A lone tryptophan, set in a β-strand, marked the binding site on the sulfur carrier protein ThiS from Tindallia. The binder was an antibody Fv. Every structure and binding outcome described here was predicted by computation, not measured.

Target sequence: MITIRVNNKEMTVETDCTVDKLLEKLDYSPRSSVWINGRQLLLKEYTETILQDRDQVKLLRILGGG

Starting Fv: VH: EVKLVESGGGLVQPGGSLRLACATSGFTFEEYLMSWVRQPPGKALEWLGFIWNEANEYTTEYSASVKGRFTISRDNSQSSLYLQMNTLRAEDSATYYCARVDMERDGVIEYWGQGTLVTVSA VL: DIVMTQSPSSLAVSAGEKVTMNCKSSQSLLDSFDGNNNLAWYQQKPGQSPKLLIYWASTRDSGVPDRFTGSGSGTDFALTISSVQAEDLAVYYCKQYYSGDTFGGGTKLEIK

Computed backbone of the complex, before any changes:
Amino acid sequence: MITIRVNNKEMTVETDCTVDKLLEKLDYSPRSSVWINGRQLLLKEYTETILQDRDQVKLLRILGGG
Amino acid sequence: EVKLVESGGGLVQPGGSLRLACATSGFTFEEYLMSWVRQPPGKALEWLGFIWNEANEYTTEYSASVKGRFTISRDNSQSSLYLQMNTLRAEDSATYYCARVDMERDGVIEYWGQGTLVTVSA
Amino acid sequence: DIVMTQSPSSLAVSAGEKVTMNCKSSQSLLDSFDGNNNLAWYQQKPGQSPKLLIYWASTRDSGVPDRFTGSGSGTDFALTISSVQAEDLAVYYCKQYYSGDTFGGGTKLEIK
Repeated sequence: MITIRVNNKEMTVETDCTVDKLLEKLDYSPRSSVWINGRQLLLKEYTETILQDRDQVKLLRILGGG
Repeated sequence: EVKLVESGGGLVQPGGSLRLACATSGFTFEEYLMSWVRQPPGKALEWLGFIWNEANEYTTEYSASVKGRFTISRDNSQSSLYLQMNTLRAEDSATYYCARVDMERDGVIEYWGQGTLVTVSA
Repeated sequence: DIVMTQSPSSLAVSAGEKVTMNCKSSQSLLDSFDGNNNLAWYQQKPGQSPKLLIYWASTRDSGVPDRFTGSGSGTDFALTISSVQAEDLAVYYCKQYYSGDTFGGGTKLEIK
């Protein structure tokens, strides 16, 4: 288990948790915008990016259907 | 200093087309989500749509009132935002505003241009 | 679409008076994960572009006077001006930014 901060809230995730799995856990759209430590990730990076202990994560909800 | 300057407004006949531009300066344009908003004379503000940055694959979203008729695009090399308006109707007459969106504040619109007037009249 | 309803459509008060205007959304604007309400208030003075006043329902933007207070959560929100000044003559719009963006119809504030 590692500890990360997501939108200024602490949470624990498993050590091999990828960004796409984090989004699923939190019921965010897979197309939500993600910053890790101030860098915006590309959508295509989500499945290969493994969260690290003490990562600072910002999630922004993507627009709804429409 | 952040600046947003809309242009391309004017008089157009119903059924016509018009392309608006928004020239930006004072920030790293390519990193920002950008928006268009309009206001008919004497009436409420109406959001038209967003365009995302490259990280989000330039995803666009439109209000139901303009979806299928209007297209938002951007040219990051020119730091410019565009609104292509097709099949114009009288109810599209409005001042059109370019807006920068603050992604750290969950997508709130933080800066507005001065607007450009579009009049659709026979 | 999230519908935003503002009331009243207009009001007139004397300088120094307190005013409250209301904004109601057709669904909750509360993000259950981070606790923020994605509701903003904008001021549009005659002949000018809109200006951001309040975001996250109750947080003042930089440079906004303390007399402006945003309140509410979920579906019911209010903007209060504690001591109205002449320069507050404007139309005030609420806007949701939870899913897409939707403006309310506006509340026109007149001074006397």

Numbering runs sequentially along each chain. Antibody residues are marked VH or VL, and unmarked residues belong to the target. Initially, CDR-H2 lay against R31, S33 and Q40 to L43, CDR-H3 met W35, K58 and L60, and CDR-L1 reached V6, L26 and R61. Each candidate was compared with the parent sequence, the best design up to that point.

The short version for VH W52L/A55P/N56Q, all in CDR-H2, was that predicted binding improved. VH L52 gave up the tryptophan's contacts with S33, L60 and I62 and met L63, while VH L33 picked up I62. VH P55 kept the alanine's packing against Q40 and L42 and its backbone hydrogen bond with L43, possibly stiffening the loop. The longer VH Q56 traded hydrogen bonds to S33 and the R31 backbone for one to Y46, and rested against S33 and L43. All three changes entered the parent sequence.

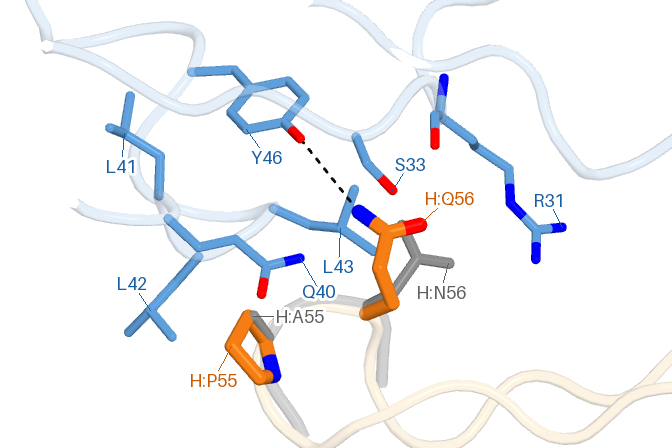
VH N56Q and A55P are shown near R31, S33, Q40, L42, L43 and Y46, with old side chains gray, new ones orange and target residues blue. Throughout, dashed lines are the polar contacts of just the one model drawn; the text follows the consensus of the predictions, so the two can differ.

The VH L52A/V101T/G107D variant showed essentially unchanged predicted binding. VH A52 lost the contact with L63, and VH T101 lost the valine's marginal touch on I62. In CDR-H3, VH D107 settled against I62, which the glycine had only grazed. Small losses and gains may have cancelled, and the parent sequence stood.

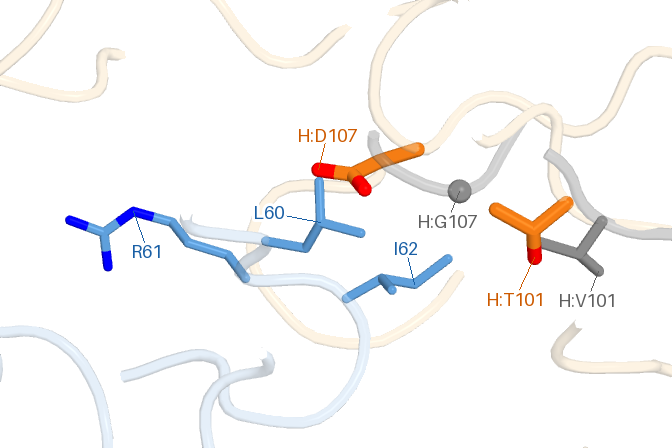
VH G107D and V101T are shown beside L60, R61 and I62.

For VH L52I/M103R with VL F33G, the computed consequence was weaker binding. VH I52 shifted from L63 to I62. VH R103 retained the methionine's contact with W35 but not with L60, and the salt bridge from VH D106 to K58 disappeared. In CDR-L1, glycine removed the ring that had covered V6 and L26, and the backbone hydrogen bond to K9 went too. Lost nonpolar packing and charge pairing plausibly both contributed.

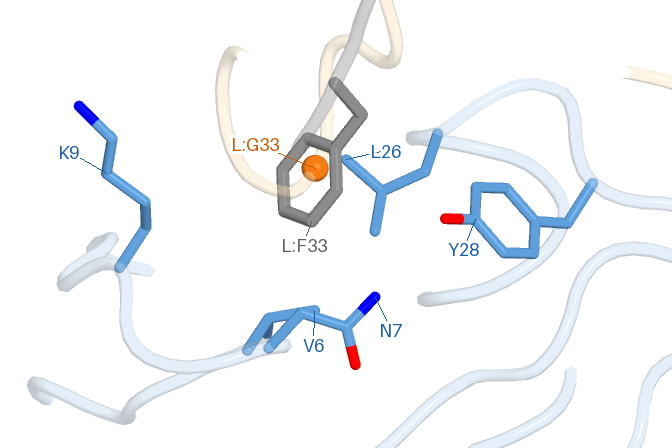
VL F33G is shown with V6, N7, K9, L26 and Y28.

Variant VH P55G/E57I/G107E was classed as strongly affinity-lowering in the prediction. No reliable bound arrangement emerged, so the new contacts could not be read. Previously, VH P55 had held Q40, L42 and the L43 backbone, VH E57 had leaned on L43, and VH G107 had skimmed L60 and I62. A flexible glycine may have loosened CDR-H2.

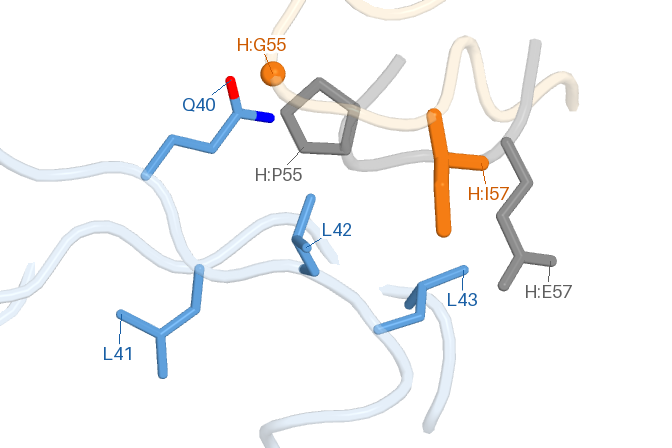
VH P55G and E57I are shown with Q40, L41, L42 and L43.

VH L33Y/M103V with VL S99N seemed, in the model, to enhance affinity. In CDR-H1, the leucine had met only I62, whereas VH Y33 lay against S33 and L60 and hydrogen-bonded to S33 and Q40. A ring tipped with a hydroxyl suits such a mixed polar and nonpolar surface. VH V103 preserved the contacts with W35 and L60, and VL N99 in CDR-L3 remained peripheral, near G64. The three changes were carried forward, although none was tested alone.

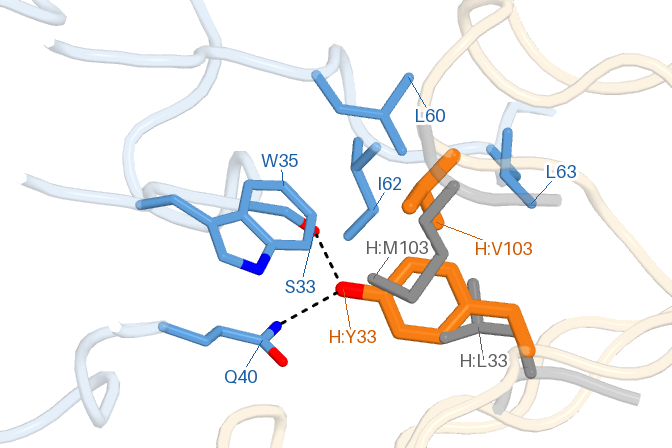
VH L33Y and M103V are shown among S33, W35, Q40, L60, I62 and L63.

The takeaway for VL S32D/D34S/N99A was that predicted binding deteriorated. VL D32 came only loosely toward K9, VL S34 gained a backbone hydrogen bond to N8, and VL A99 stayed marginal. Elsewhere, VH E61 gained contacts with L63 and G64, but the hydrogen bonds from VH N53 to Q40 and from VL D31 to Y28 vanished, as did VH Q56's contact with L43. These indirect losses may have outweighed the gains.

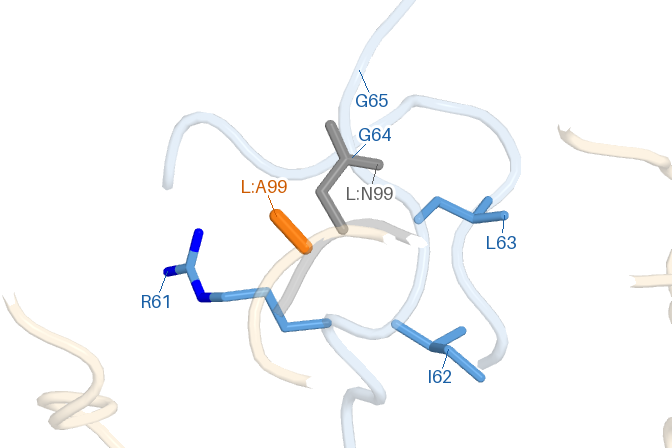
VL N99A is shown alongside the stretch from R61 to G65.

In brief, VH Y33S/P55S/T59N was predicted to bind far worse. The complex could not be modelled with confidence. The changes removed the tyrosine that bridged S33, Q40 and L60, the proline beside L42, and the threonine that hydrogen-bonded to R31. Serine offers a hydroxyl but little reach or nonpolar surface, which may explain part of the loss.

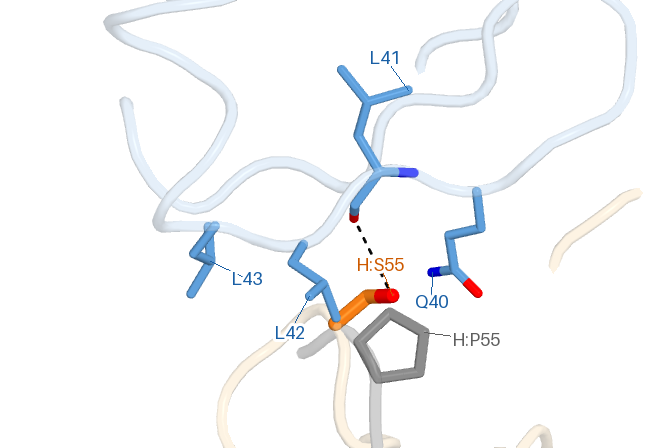
VH P55S is shown with Q40, L41, L42 and L43.

The variant combining VH Y33R/D106S with VL G100L showed much poorer computed binding. VH R33 still hydrogen-bonded to S33 but lost Q40 and the ring's packing against S33 and L60. VH S106 gave up the salt bridge to K58, though VH E104 took it over, and VH F50 lost L63. VL L100 kept the glycine's backbone hydrogen bond with L63, so suspicion fell mainly on the VH changes.

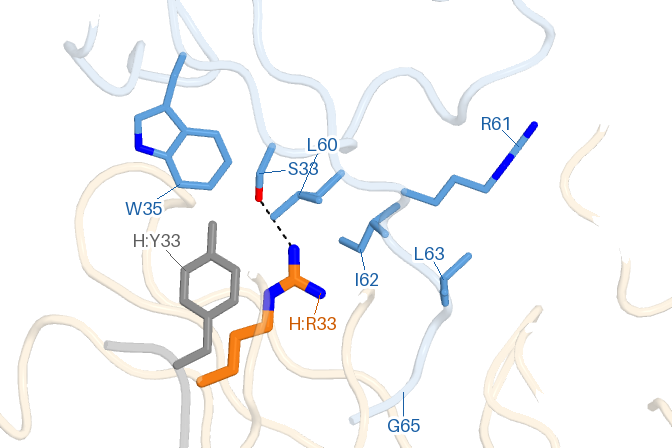
VH Y33R is shown near S33, W35, L60, R61, I62 and L63.

With VH N53I and VL F33L/G100E, modelled binding worsened sharply. Isoleucine could not maintain the hydrogen bond from VH N53 to Q40, and VH Y33 lost its bond to Q40 as well. VL L33 kept V6 and met N7, K9 and Y28, but let go of M11 and L26. VL E100 exchanged the backbone pairing with L63 for a hydrogen bond to the G64 backbone. Depriving Q40 of its polar partners was one plausible cause.

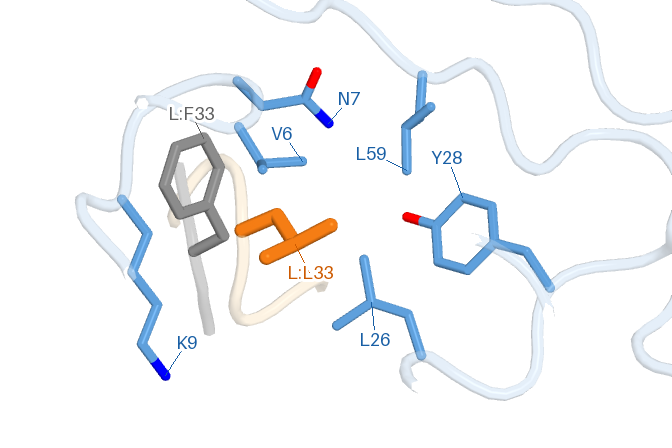
VL F33L is shown near V6, N7, K9, L26 and Y28, with the old binder laid onto the new pose.

Variant VH G107F with VL S32W/D34W was predicted to be affinity-lowering. VH F107 packed against L60 and L63, which glycine had hardly reached. VL W34, replacing an aspartate that only brushed N7, covered V6, N7 and K9 and hydrogen-bonded to Y28, while VL W32 found no lasting partner. However, VL F33 lost V6 and M11, and VH D106 lost K58. The added bulk apparently displaced existing interactions.

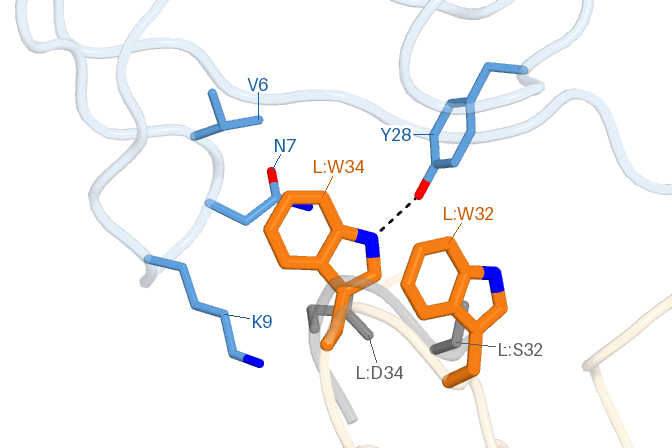
VL D34W and S32W are shown with V6, N7, K9 and Y28.

VH F50Y with VL G100A/D101Y seemed to leave predicted affinity intact. In CDR-H2, VH Y50 retained the contacts with L63 and G64, adding I62 and a hydrogen bond to the G64 backbone. VL A100 preserved the backbone bond with L63, and VL Y101 merely grazed I62. Bonds to a glycine-rich, presumably mobile tail may be worth little. The parent sequence was kept.

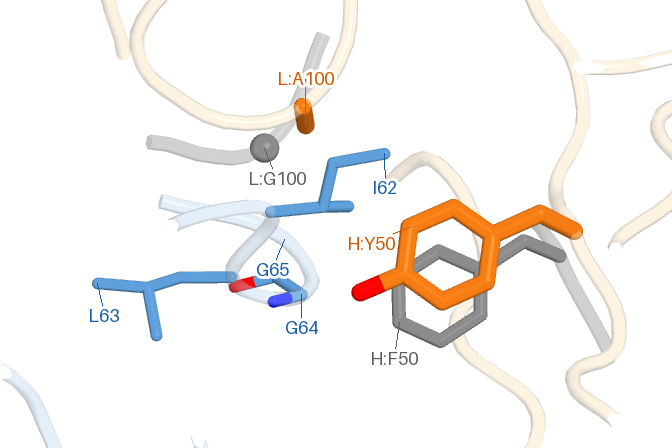
VH F50Y and VL G100A are shown beside I62, L63, G64 and G65.

For VH D102S with VL Y98L/G100L, the takeaway was that binding was expected to improve. The changed residues' own contacts did not explain this. VH position 102 had no stable partner before or after, VL position 98 stayed at the fringe of R61, and VL L100 lost the backbone bond with L63. Elsewhere, VL D31 lost its hydrogen bond to Y28 but packed against R61, while VH Y33 gained W35 and VH V103 gained K58, suggesting that the loops had resettled. This candidate became the parent sequence.

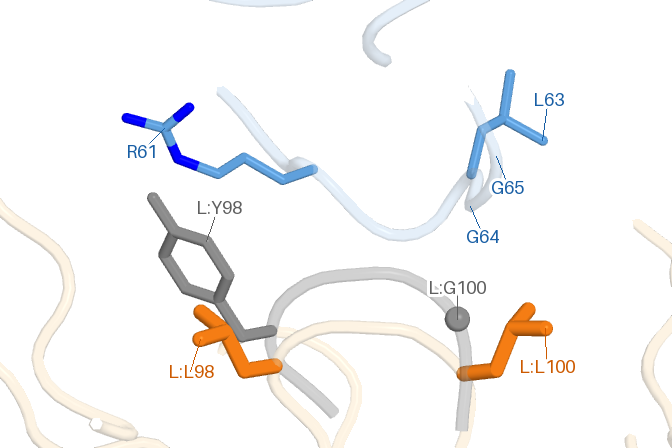
VL G100L and Y98L are shown with R61, L63, G64 and G65.

Put briefly, VH E57D with VL D31T/F33G was predicted to bind more weakly. The shorter VH D57 lost the glutamate's salt bridge to R31 and most of its contact with L43. VL T31 still touched R61 but could not pair with its charge, a role that passed to VL D34. VL G33 surrendered the packing against V6, L26 and Y28, and VH D106 again lost K58. Side-chain reach probably mattered alongside charge.

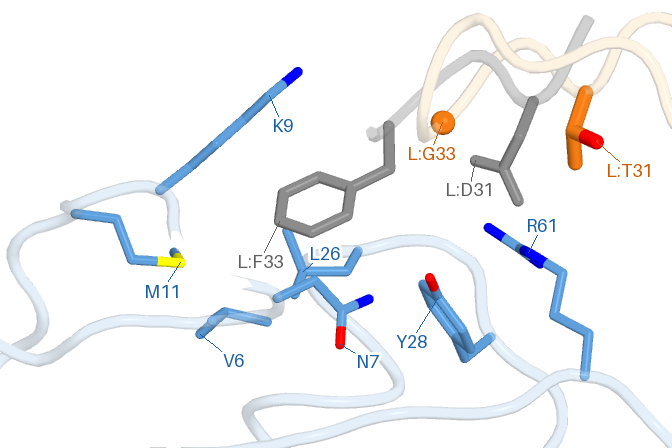
VL F33G and D31T are shown near V6, K9, L26, Y28 and R61.

The variant joining VH P55G/E57I to the reversion VL L100G showed far poorer predicted binding. VH G55 lost the backbone bond with L43 and only skimmed Q40 and L42. VH I57 kept L43 but forfeited the salt bridge to R31, which also lost its hydrogen bond from VH T59. VL position 100 remained marginal. Both candidates carrying this VH pair fared much worse, implicating it without separating its members.

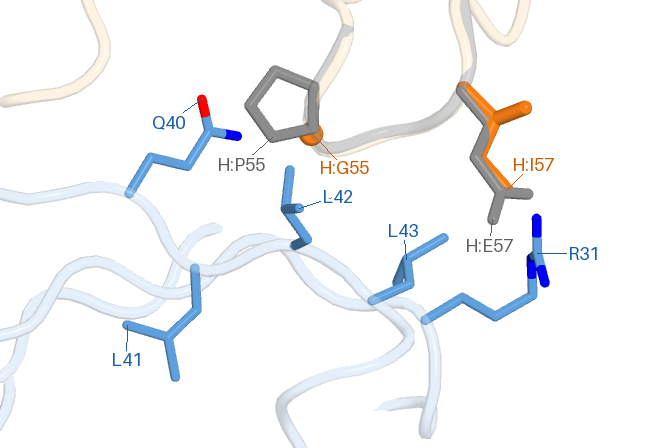
VH P55G and E57I are shown with R31, Q40, L41, L42 and L43.

For VH F50Y/P55R with VL D31N, computed binding declined. VH R55 still contacted Q40 and L42 and hydrogen-bonded to the Q40 backbone, but it lost the bond with L43 and brought a positive charge close to R39. Neutral VL N31 exchanged the R61 salt bridge for a hydrogen bond to Y28, and VH Y50 kept I62 but lost L63. Since VH F50Y had earlier appeared in a candidate that held steady, the other two changes were likelier causes.

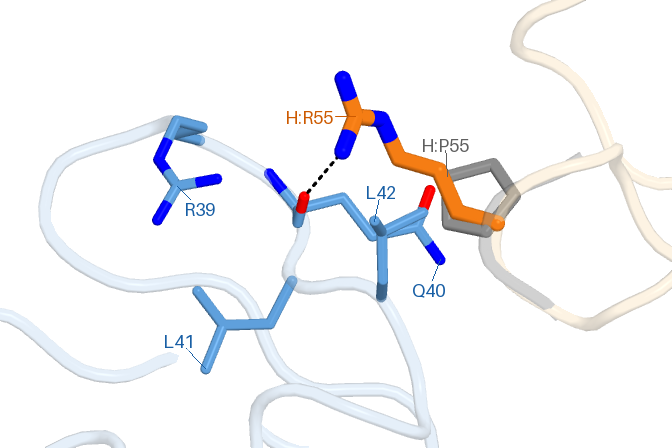
VH P55R is shown beside R39, Q40, L41 and L42.

The best design overall carried VH L33Y/W52L/A55P/N56Q/D102S/M103V and VL Y98L/S99N/G100L. It was predicted to bind far better than the starting Fv, with a confidently modelled interface.

Final Fv: VH: EVKLVESGGGLVQPGGSLRLACATSGFTFEEYYMSWVRQPPGKALEWLGFILNEPQEYTTEYSASVKGRFTISRDNSQSSLYLQMNTLRAEDSATYYCARVSVERDGVIEYWGQGTLVTVSA VL: DIVMTQSPSSLAVSAGEKVTMNCKSSQSLLDSFDGNNNLAWYQQKPGQSPKLLIYWASTRDSGVPDRFTGSGSGTDFALTISSVQAEDLAVYYCKQYLNLDTFGGGTKLEIK

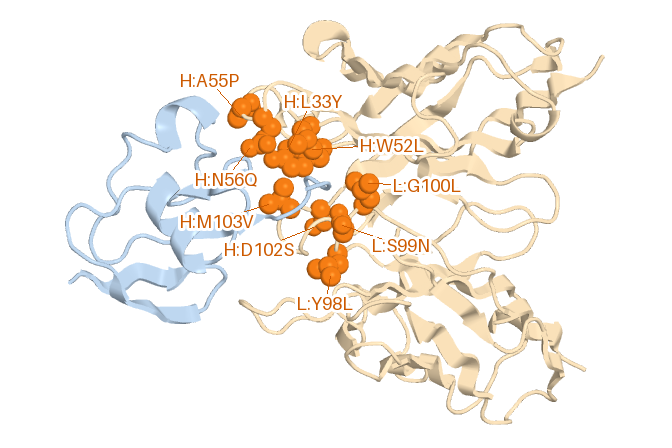
The final complex is shown with the target pale blue, the binder pale orange and side chains that differ from the start as orange spheres.

Because changes came in groups, the preferences of single positions remained inferences. The predictions favored tyrosine at VH 33, covering W35, L60 and I62 while hydrogen-bonding to S33 and Q40. Nonpolar side chains suited the surrounding surfaces: valine at VH 103 for W35 and L60, phenylalanine at VH 50 and leucine at VH 52 for I62, and phenylalanine at VL 33 for V6, L26 and Y28. In CDR-H2, they favored proline at VH 55 beside L42, with the amides of VH N53 and VH Q56 reaching Q40 and Y46. The target's basic residues called for acidic partners: VH E57, assisted by VH T59, for R31, VH D106 for K58, and VL D31 for R61.

The predictions argued against shrinking the aromatics at VH 33 and VL 33, replacing VH P55 with glycine or serine, stripping Q40 or the basic residues of their partners, placing a positive charge near R39, and crowding CDR-L1 with bulky rings.